# Reshaping a minibinder against a phage tail assembly chaperone

The target was a phage tail assembly chaperone from Acinetobacter tandoii.

Target sequence: MNTANAIALPNLASLFLAAADNREIETHEIEGLGKVGIKKLSIAARDEWVASEKHSTICLLQNAVCDPDTGSLVLKEIELERLKELPTTIVDSLIEKIFKHNGMKTVKDLREEQQSEELKNSKADQS

Starting binder: DDPVYRAMERALEKLLAKVGEIPAEEAWLKMFDIVAPLFEEFGEDDPDVAELKAILRRFKELSERPEDTREEQKALVREMIRVVRRIRRRAAQ

In silico complex, binder last:
Amino acid sequence: MNTANAIALPNLASLFLAAADNREIETHEIEGLGKVGIKKLSIAARDEWVASEKHSTICLLQNAVCDPDTGSLVLKEIELERLKELPTTIVDSLIEKIFKHNGMKTVKDLREEQQSEELKNSKADQS
Amino acid sequence: DDPVYRAMERALEKLLAKVGEIPAEEAWLKMFDIVAPLFEEFGEDDPDVAELKAILRRFKELSERPEDTREEQKALVREMIRVVRRIRRRAAQ
Repeated sequence: MNTANAIALPNLASLFLAAADNREIETHEIEGLGKVGIKKLSIAARDEWVASEKHSTICLLQNAVCDPDTGSLVLKEIELERLKELPTTIVDSLIEKIFKHNGMKTVKDLREEQQSEELKNSKADQS
Repeated sequence: DDPVYRAMERALEKLLAKVGEIPAEEAWLKMFDIVAPLFEEFGEDDPDVAELKAILRRFKELSERPEDTREEQKALVREMIRVVRRIRRRAAQ
């Protein structure tokens, strides 16, 4: 059942289709870069990352970092040699945001998750 | 000593049982999701990461063939498990 604002929505089916098709963009403020968008990776972007042997980190950035308003993959417009000059701290921060936005976890995140699961399982075994 | 790698192995073992029962594209995405954290952790120059990527590429190649490549697909998942075990042993040193 729609809320009191149902008149403003075109229809429920249209809303569901938009949500299912939406490659959601998260906006972040990055020191030195300003406002950037992080886009969900397409299947093609994952394929490209798997196929890349050189500069695979830059490949990942180019397929996920976007203009937060338009979704345009703005790092594809920048020369590779310029992208190689990005500070490691900025690159690491962007990769972390890409992972989180895509439901991907770093090894550190998985380690923390496993420690929490082991504690919960240990309590269950002791009960 | 790091249970994260063992959890990856267990997830791949569960996936191995599903090869041929779920669409190959779904299996590929699950393989990718399980091991992608290692791409970030060890980087593009790591030979084990390179091997994991090669396994993913080969799995996709096999899945696009017109003949039944189920057994070859399973063998690749087993290879991926072996690589994760090797990484686990490296990390324990």

Every structure and every change in binding described here was computed, not measured.

## Around the target's Trp49

We began by changing the binder's lysine 53 to leucine. In the third helix, this lysine had rested on the target's Val50 and hydrogen-bonded to the backbone of Trp49 and Ser52. Following the mutation, the binder was predicted to hold the target less tightly. Leucine kept only the Val50 contact, so it probably gave up hydrogen bonds without adding enough packing in return.

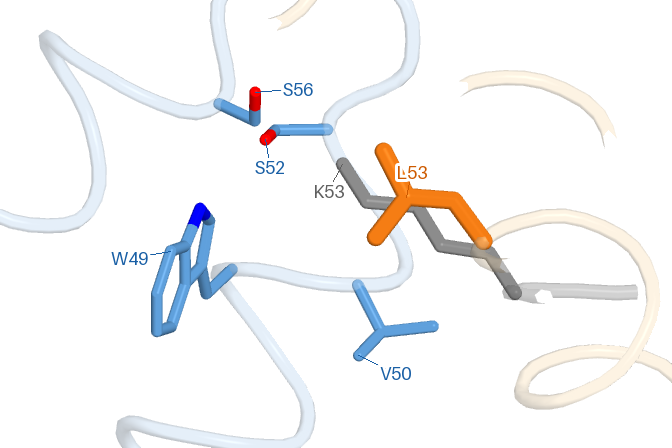
Lysine 53 to leucine beside the target's Trp49, Val50, Ser52 and Ser56, with the old side chain gray, the new one orange and target residues blue. In every panel, a dashed line is a polar contact in that particular model; the text goes by what most predictions agree on, which may be fewer bonds.

Next came glutamate 40 to proline, in the second helix, where the glutamate had lain against the target's Phe99. Once this mutation was made, the modelled interaction was greatly strengthened, and the variant became the working design. Proline touched the target's Trp49 as well as Phe99. A compact nonpolar ring likely suited these aromatic neighbors better than a charge that prefers water.

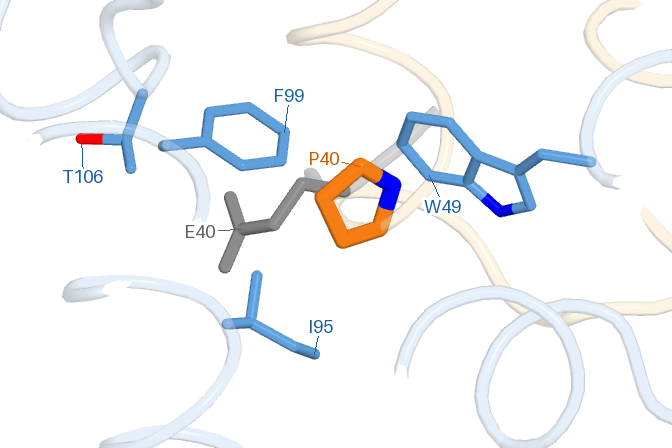
Glutamate 40 to proline, with the target's Trp49, Ile95, Phe99 and Thr106.

One position earlier, we changed phenylalanine 39 to tryptophan. The phenylalanine had leaned on the target's Trp49. Predicted binding strength for this variant was far lower than for the working design. The larger ring still reached only Trp49, and perhaps could not settle among its neighbors, though the contacts alone did not explain so large a drop.

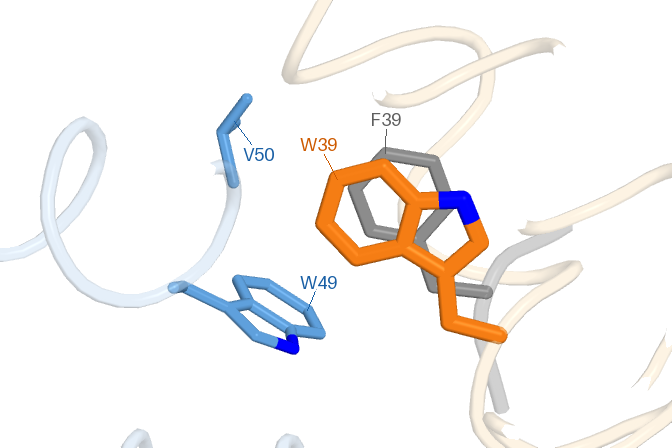
Phenylalanine 39 to tryptophan, next to the target's Trp49 and Val50.

## The target helix from Val107 to Gln114

The next variant combined valine 4 to threonine with glutamate 41 to aspartate. The valine, in the first helix, had touched the target's Leu110 and Arg111, and the glutamate had touched Val107. Placed in the working design, the pair shifted computed binding sharply for the worse. Thr4 kept Leu110 but lost Arg111, while Asp41 still met Val107. Either a more polar residue at 4 or a shorter one at 41 could have been responsible.

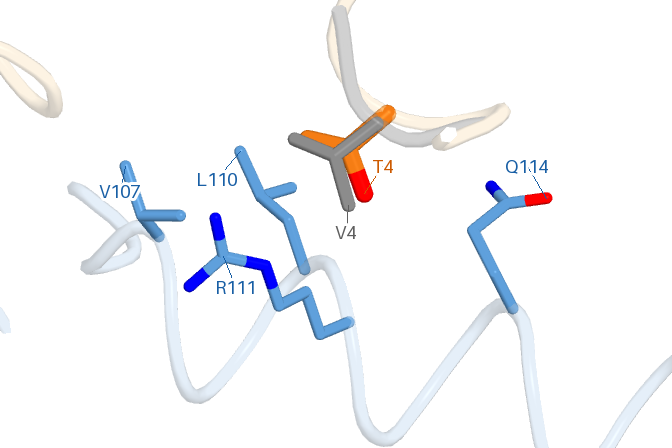
Valine 4 to threonine, facing the target's Val107, Leu110, Arg111 and Gln114.

We then paired alanine 7 to leucine with glutamate 41 to aspartate. The alanine had only grazed the target's Gln114, while the glutamate lay on Val107. With these mutations, the binder was expected to bind much less tightly. Leu7 settled against Gln114 and Asp41 stayed on Val107, but the binder's Ala36 lost touch with the target's Trp49. Aspartate, which is less comfortable in helices than glutamate, became the common suspect, although it was never tested alone.

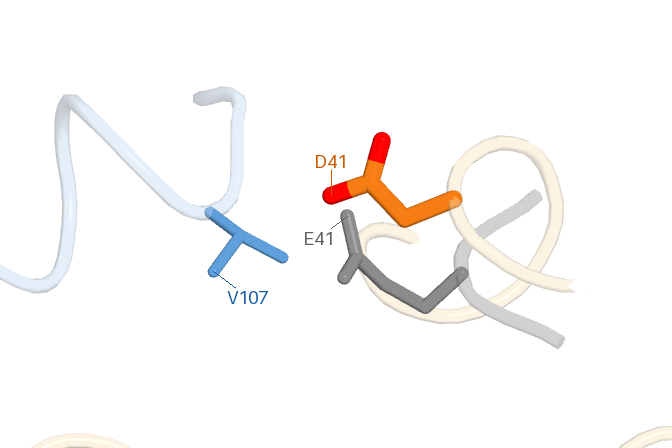
Glutamate 41 to aspartate, beside the target's Val107.

## The aromatic patch and its rim

Now came phenylalanine 39 to tryptophan together with lysine 53 to phenylalanine. In the working design, Phe39 touched the target's Trp49, and Lys53 touched Val50 and hydrogen-bonded to Ser56 and the Ser52 backbone. Once both mutations were made, the predicted interaction was strengthened, and this became the working design.

Trp39 now lay among the target's Trp49, Ser56, Thr57, Leu60, Ile95 and Phe99, with a hydrogen bond to Ser56, while Phe53 covered Trp49 and Val50. The same tryptophan had fared badly alone, so its value depended on its neighbor. Plausibly, removing the lysine freed Ser56 and let the ring into the pocket.

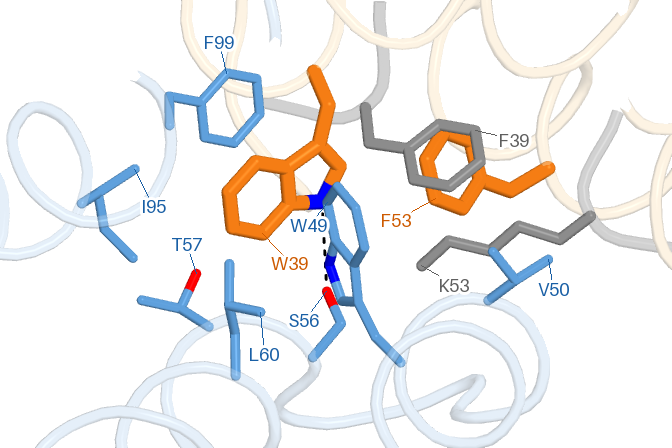
Phenylalanine 39 to tryptophan and lysine 53 to phenylalanine, with the target's Trp49, Val50, Ser56, Thr57, Leu60, Ile95 and Phe99.

We next tried alanine 36 to isoleucine and alanine 50 to arginine. The first alanine had brushed the target's Phe99, and the second had no lasting contact. Computed binding strength came out higher than for the working design, so both mutations were carried forward. Ile36 fitted against the target's Trp49 and Phe99, whereas Arg50 only skimmed Glu53. Filling space between the aromatic rings seemed the likelier explanation, but the mutations were not separated.

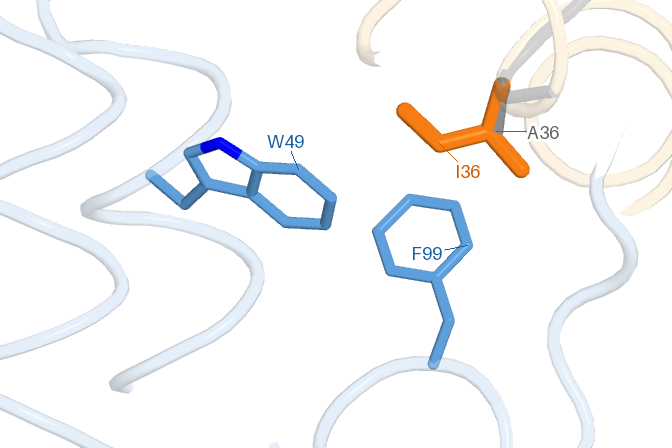
Alanine 36 to isoleucine, with the target's Trp49 and Phe99.

Then came proline 37 to threonine with glutamate 41 to leucine. The proline had nestled against the target's Lys105, Thr106, Val107 and Leu110, and the glutamate against Val107. In the working design, these mutations moved predicted binding strongly in the unfavorable direction. Thr37 gained hydrogen bonds to the backbone of Lys105 and Val107, and Leu41 kept Val107, but the binder's Phe32 lost the target's Met104. The new bonds may not have made up for proline's shape or glutamate's charge.

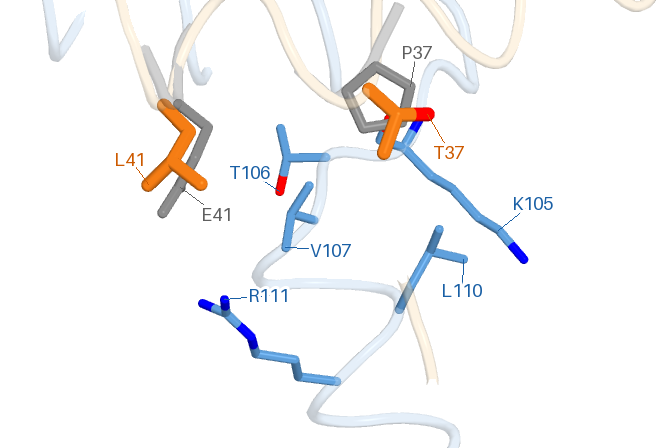
Proline 37 to threonine and glutamate 41 to leucine, along the target's Lys105, Thr106, Val107, Leu110 and Arg111.

Another variant joined glutamate 41 to aspartate with phenylalanine 53 to lysine. The glutamate had touched the target's Val107, and the phenylalanine Trp49 and Val50. Following these mutations, the binder was predicted to bind far less tightly. Asp41 retained its contact, and Lys53 kept both of its own while hydrogen-bonding to the target's Trp49, Ser52 and Ser56. Meanwhile, the binder's Trp39 lost its bond to Ser56. That fitted the idea of competition for the serine, though the aspartate may have contributed too.

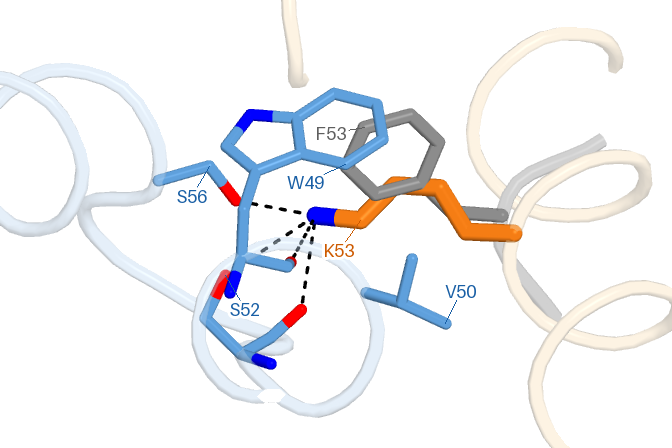
Phenylalanine 53 to lysine, with the target's Trp49, Val50, Ser52 and Ser56.

## Along the binder's third helix

Further along, we changed lysine 60 to histidine. The lysine had formed a salt bridge with the target's Asp47. Once this was done, the modelled interaction was essentially preserved, and the working design stayed as it was. Histidine made no steady contact, suggesting that the bridge had added little, as is common for charges exposed to water.

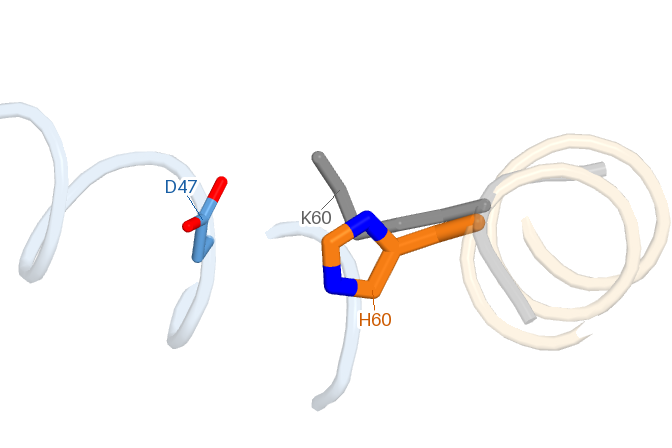
Lysine 60 to histidine, near the target's Asp47.

Next was phenylalanine 53 to tyrosine, at the ring that covered the target's Trp49 and Val50. Predicted binding strength for the tyrosine variant was lower than for the working design. Tyrosine kept both contacts and even added a hydrogen bond to Trp49. Its hydroxyl may have cost more to strip of water or accommodate than the bond repaid.

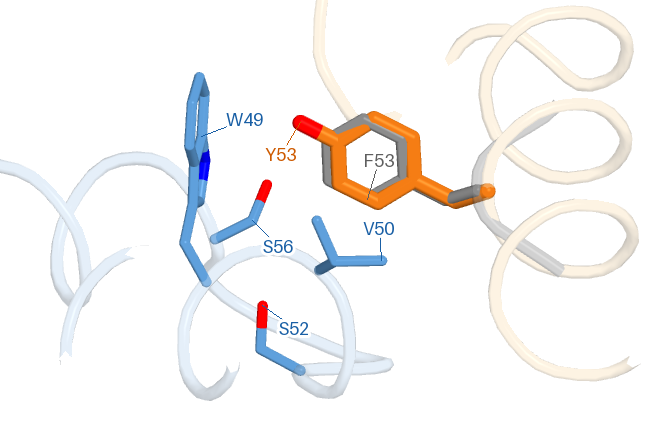
Phenylalanine 53 to tyrosine, beside the target's Trp49, Val50, Ser52 and Ser56.

We followed with arginine 50 to glutamine and arginine 57 to tyrosine. Arg50 had skimmed the target's Glu53, while Arg57 had lain on Val50 and Ala51 and hydrogen-bonded to the backbone of Val50 and Ser52. Together, the mutations left computed binding about where it was, and neither was kept. Gln50 had no steady partner, and Tyr57 touched only Ala51. Neither arginine appeared essential, which pointed toward Ile36 as the source of the earlier gain.

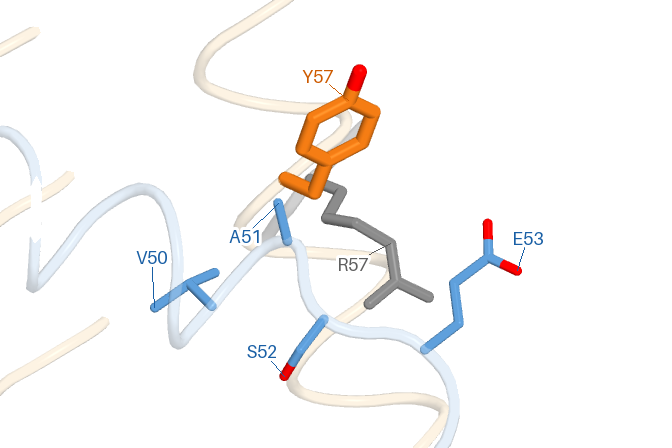
Arginine 57 to tyrosine, with the target's Val50, Ala51, Ser52 and Glu53.

## The binder's second helix and the loop beyond it

Here we combined proline 40 to isoleucine with glutamate 44 to serine. The proline had rested on the target's Phe99. The glutamate, in the loop, had touched His55 and hydrogen-bonded to the backbone and side chains of Ser56 and Thr57. After these mutations, the binder was expected to grip much less tightly. Ile40 reached the target's Ile95, Phe99 and Thr106, while Ser44 kept only a bond to Thr57. Losing proline's compact shape, thinning the loop's bonds, or both could have been the cause.

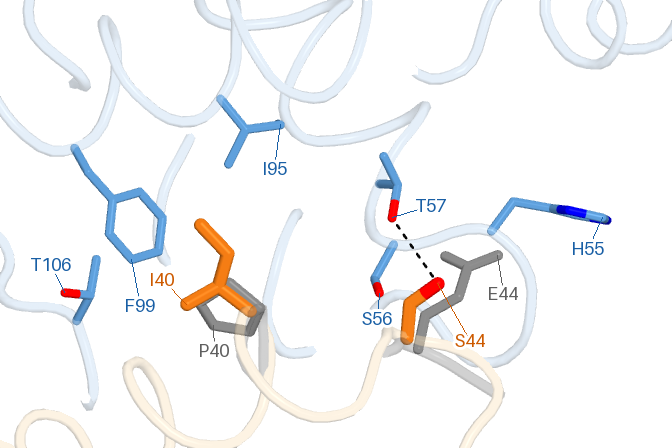
Glutamate 44 to serine and proline 40 to isoleucine, with the target's His55, Ser56, Thr57, Ile95, Phe99 and Thr106.

Then we tried proline 37 to isoleucine with glutamate 44 to glutamine. The proline had fitted the target's Lys105 to Val107 stretch and Leu110, and the glutamate had engaged His55, Ser56 and Thr57. Once both were replaced, the predicted interaction was badly undermined. Gln44 reproduced the glutamate's contacts, whereas Ile37 lost Lys105 and gained a backbone hydrogen bond with Val107. Suspicion leaned toward the missing proline, without proof.

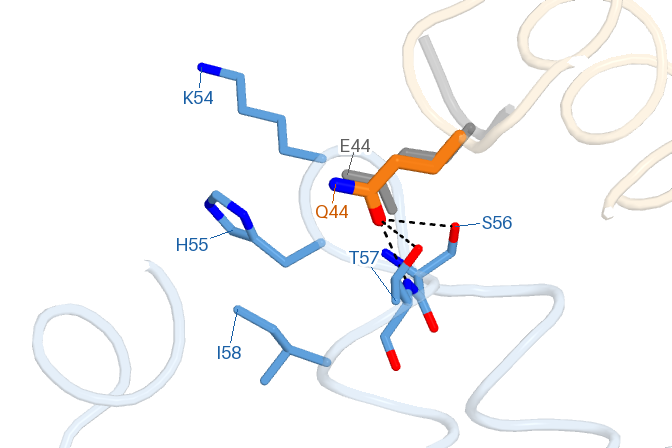
Glutamate 44 to glutamine, beside the target's Lys54, His55, Ser56, Thr57 and Ile58.

The next pair was leucine 29 to valine and tryptophan 39 to glutamate. The leucine had just reached the target's Arg46, and the tryptophan had occupied the pocket between Trp49 and Phe99. Modelled binding strength was far lower than for the working design. Val29 still brushed Arg46, but Glu39 kept only Trp49. Vacating a largely nonpolar pocket and putting a charge beside it probably did most of the harm.

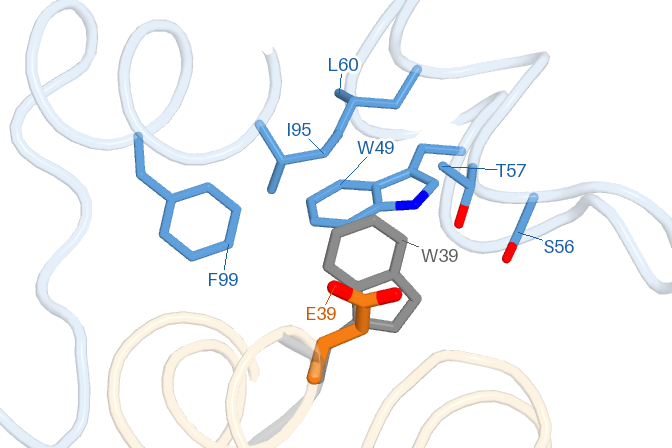
Tryptophan 39 to glutamate, with the target's Trp49, Ser56, Thr57, Leu60, Ile95 and Phe99.

We also combined proline 37 to isoleucine with tryptophan 39 to tyrosine, at the residues that met the target's Lys105 to Leu110 region and the Trp49 pocket, respectively. Placed in the working design, they shifted predicted binding steeply downward. Tyr39 touched the target's Trp49 and Ser56 and hydrogen-bonded to Thr57, but missed Leu60, Ile95 and Phe99. Ile37 stayed with Val107 and Leu110 and lost Lys105 and Thr106. Both sites were less fully covered, so either might have mattered.

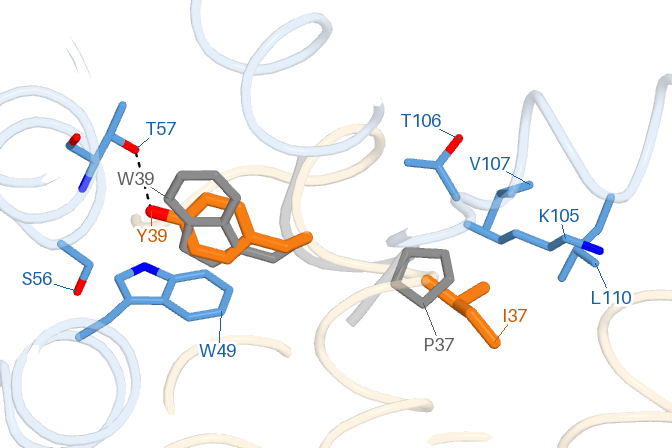
Tryptophan 39 to tyrosine and proline 37 to isoleucine, with the target's Trp49, Ser56, Thr57, Lys105, Thr106, Val107 and Leu110.

Earlier in the same helix, we changed phenylalanine 32 to leucine. The ring had touched the target's Arg46, Trp49, Val50 and Met104. Following this mutation, the binder was predicted to bind about as tightly as the working design, which was retained. Leucine kept only Arg46 and Val50, so a smaller nonpolar residue apparently sufficed. The contact with Met104 had also vanished in several poorly faring variants, but this result suggested that its loss did not explain them.

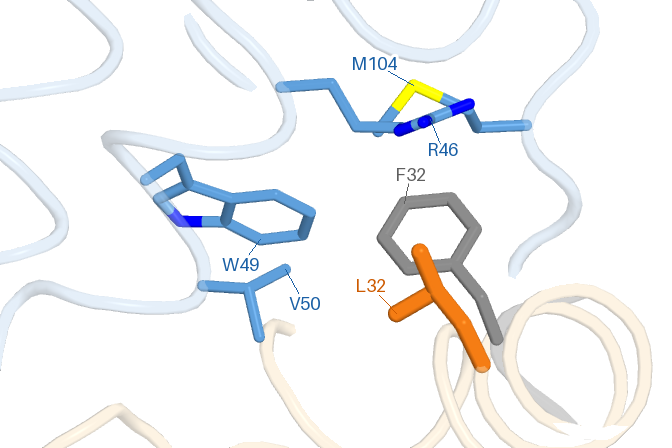
Phenylalanine 32 to leucine, among the target's Arg46, Trp49, Val50 and Met104.

In the loop, we tried glutamate 44 to proline, at the residue that touched the target's His55 and bonded to Ser56 and Thr57. Once it was made, the computed interaction was more or less preserved, and the mutation was not adopted. Proline only grazed Ser56 and Thr57. The hydrogen bonds therefore looked dispensable, unless a stiffer loop offset their loss. This cast further suspicion on the proline replacements that had accompanied Ser44 and Gln44.

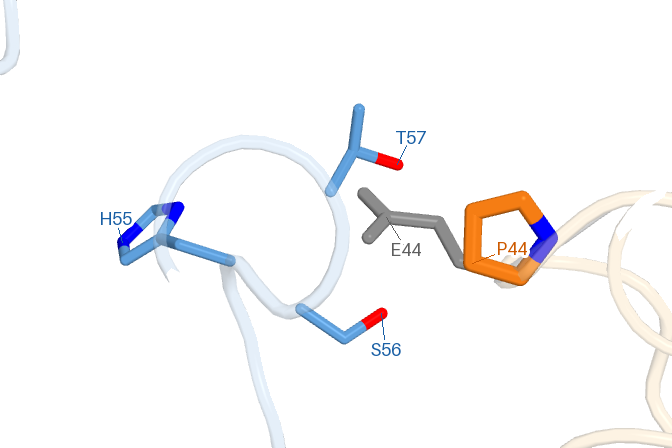
Glutamate 44 to proline, next to the target's His55, Ser56 and Thr57.

## Beside the target's Arg46 and Val50

We then paired leucine 29 to lysine with phenylalanine 53 to serine. The leucine had brushed the target's Arg46, and the phenylalanine had covered Trp49 and Val50. Predicted binding strength was lower than for the working design. Lys29 brought a positive charge close to Arg46, and Ser53 scarcely reached Val50. Repulsion and lost packing were both plausible causes.

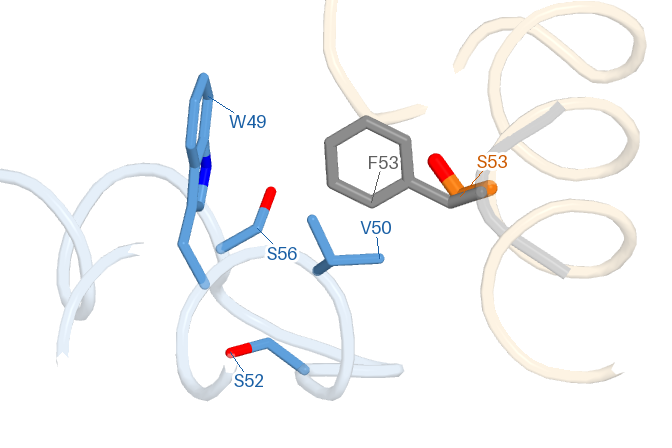
Phenylalanine 53 to serine, with the target's Trp49, Val50, Ser52 and Ser56.

## The interface as a whole

The best design overall carried alanine 36 to isoleucine, phenylalanine 39 to tryptophan, glutamate 40 to proline, alanine 50 to arginine and lysine 53 to phenylalanine. It was predicted to bind far better than the starting binder, with a confidently modelled interface.

Final binder: DDPVYRAMERALEKLLAKVGEIPAEEAWLKMFDIVIPLWPEFGEDDPDVRELFAILRRFKELSERPEDTREEQKALVREMIRVVRRIRRRAAQ

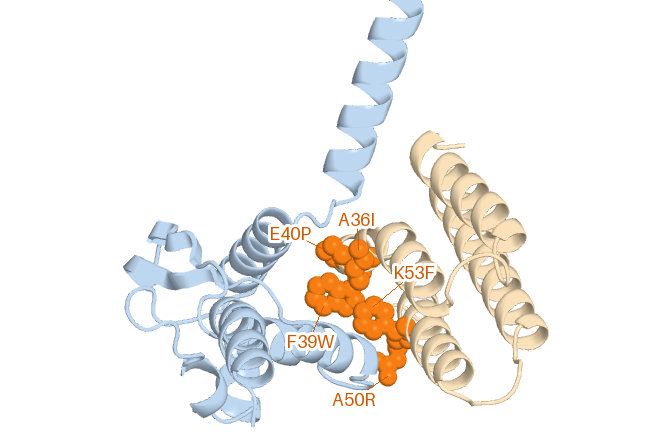
The whole final complex, with the target pale blue, the binder pale orange and the side chains that differ from the start as orange spheres.

The predictions favored close nonpolar packing around the target's Trp49, Val50 and Phe99. On the binder, that meant isoleucine at 36, a compact proline at 40, and tryptophan at 39 paired with phenylalanine at 53. Against the target's Val107 and Leu110, they favored keeping the binder's Val4, Pro37 and Glu41, although these were only ever changed alongside other residues. Binder positions 32, 44, 50, 57 and 60 tolerated at least some substitution.

The models argued against tryptophan at 39 with lysine at 53, a charge or smaller polar ring at 39, a hydroxyl at 53, aspartate at 41 and, more tentatively, a positive charge near the target's Arg46. Extra hydrogen bonds were no reliable guide to predicted binding, which seemed to depend more on fitting the target's aromatic patch.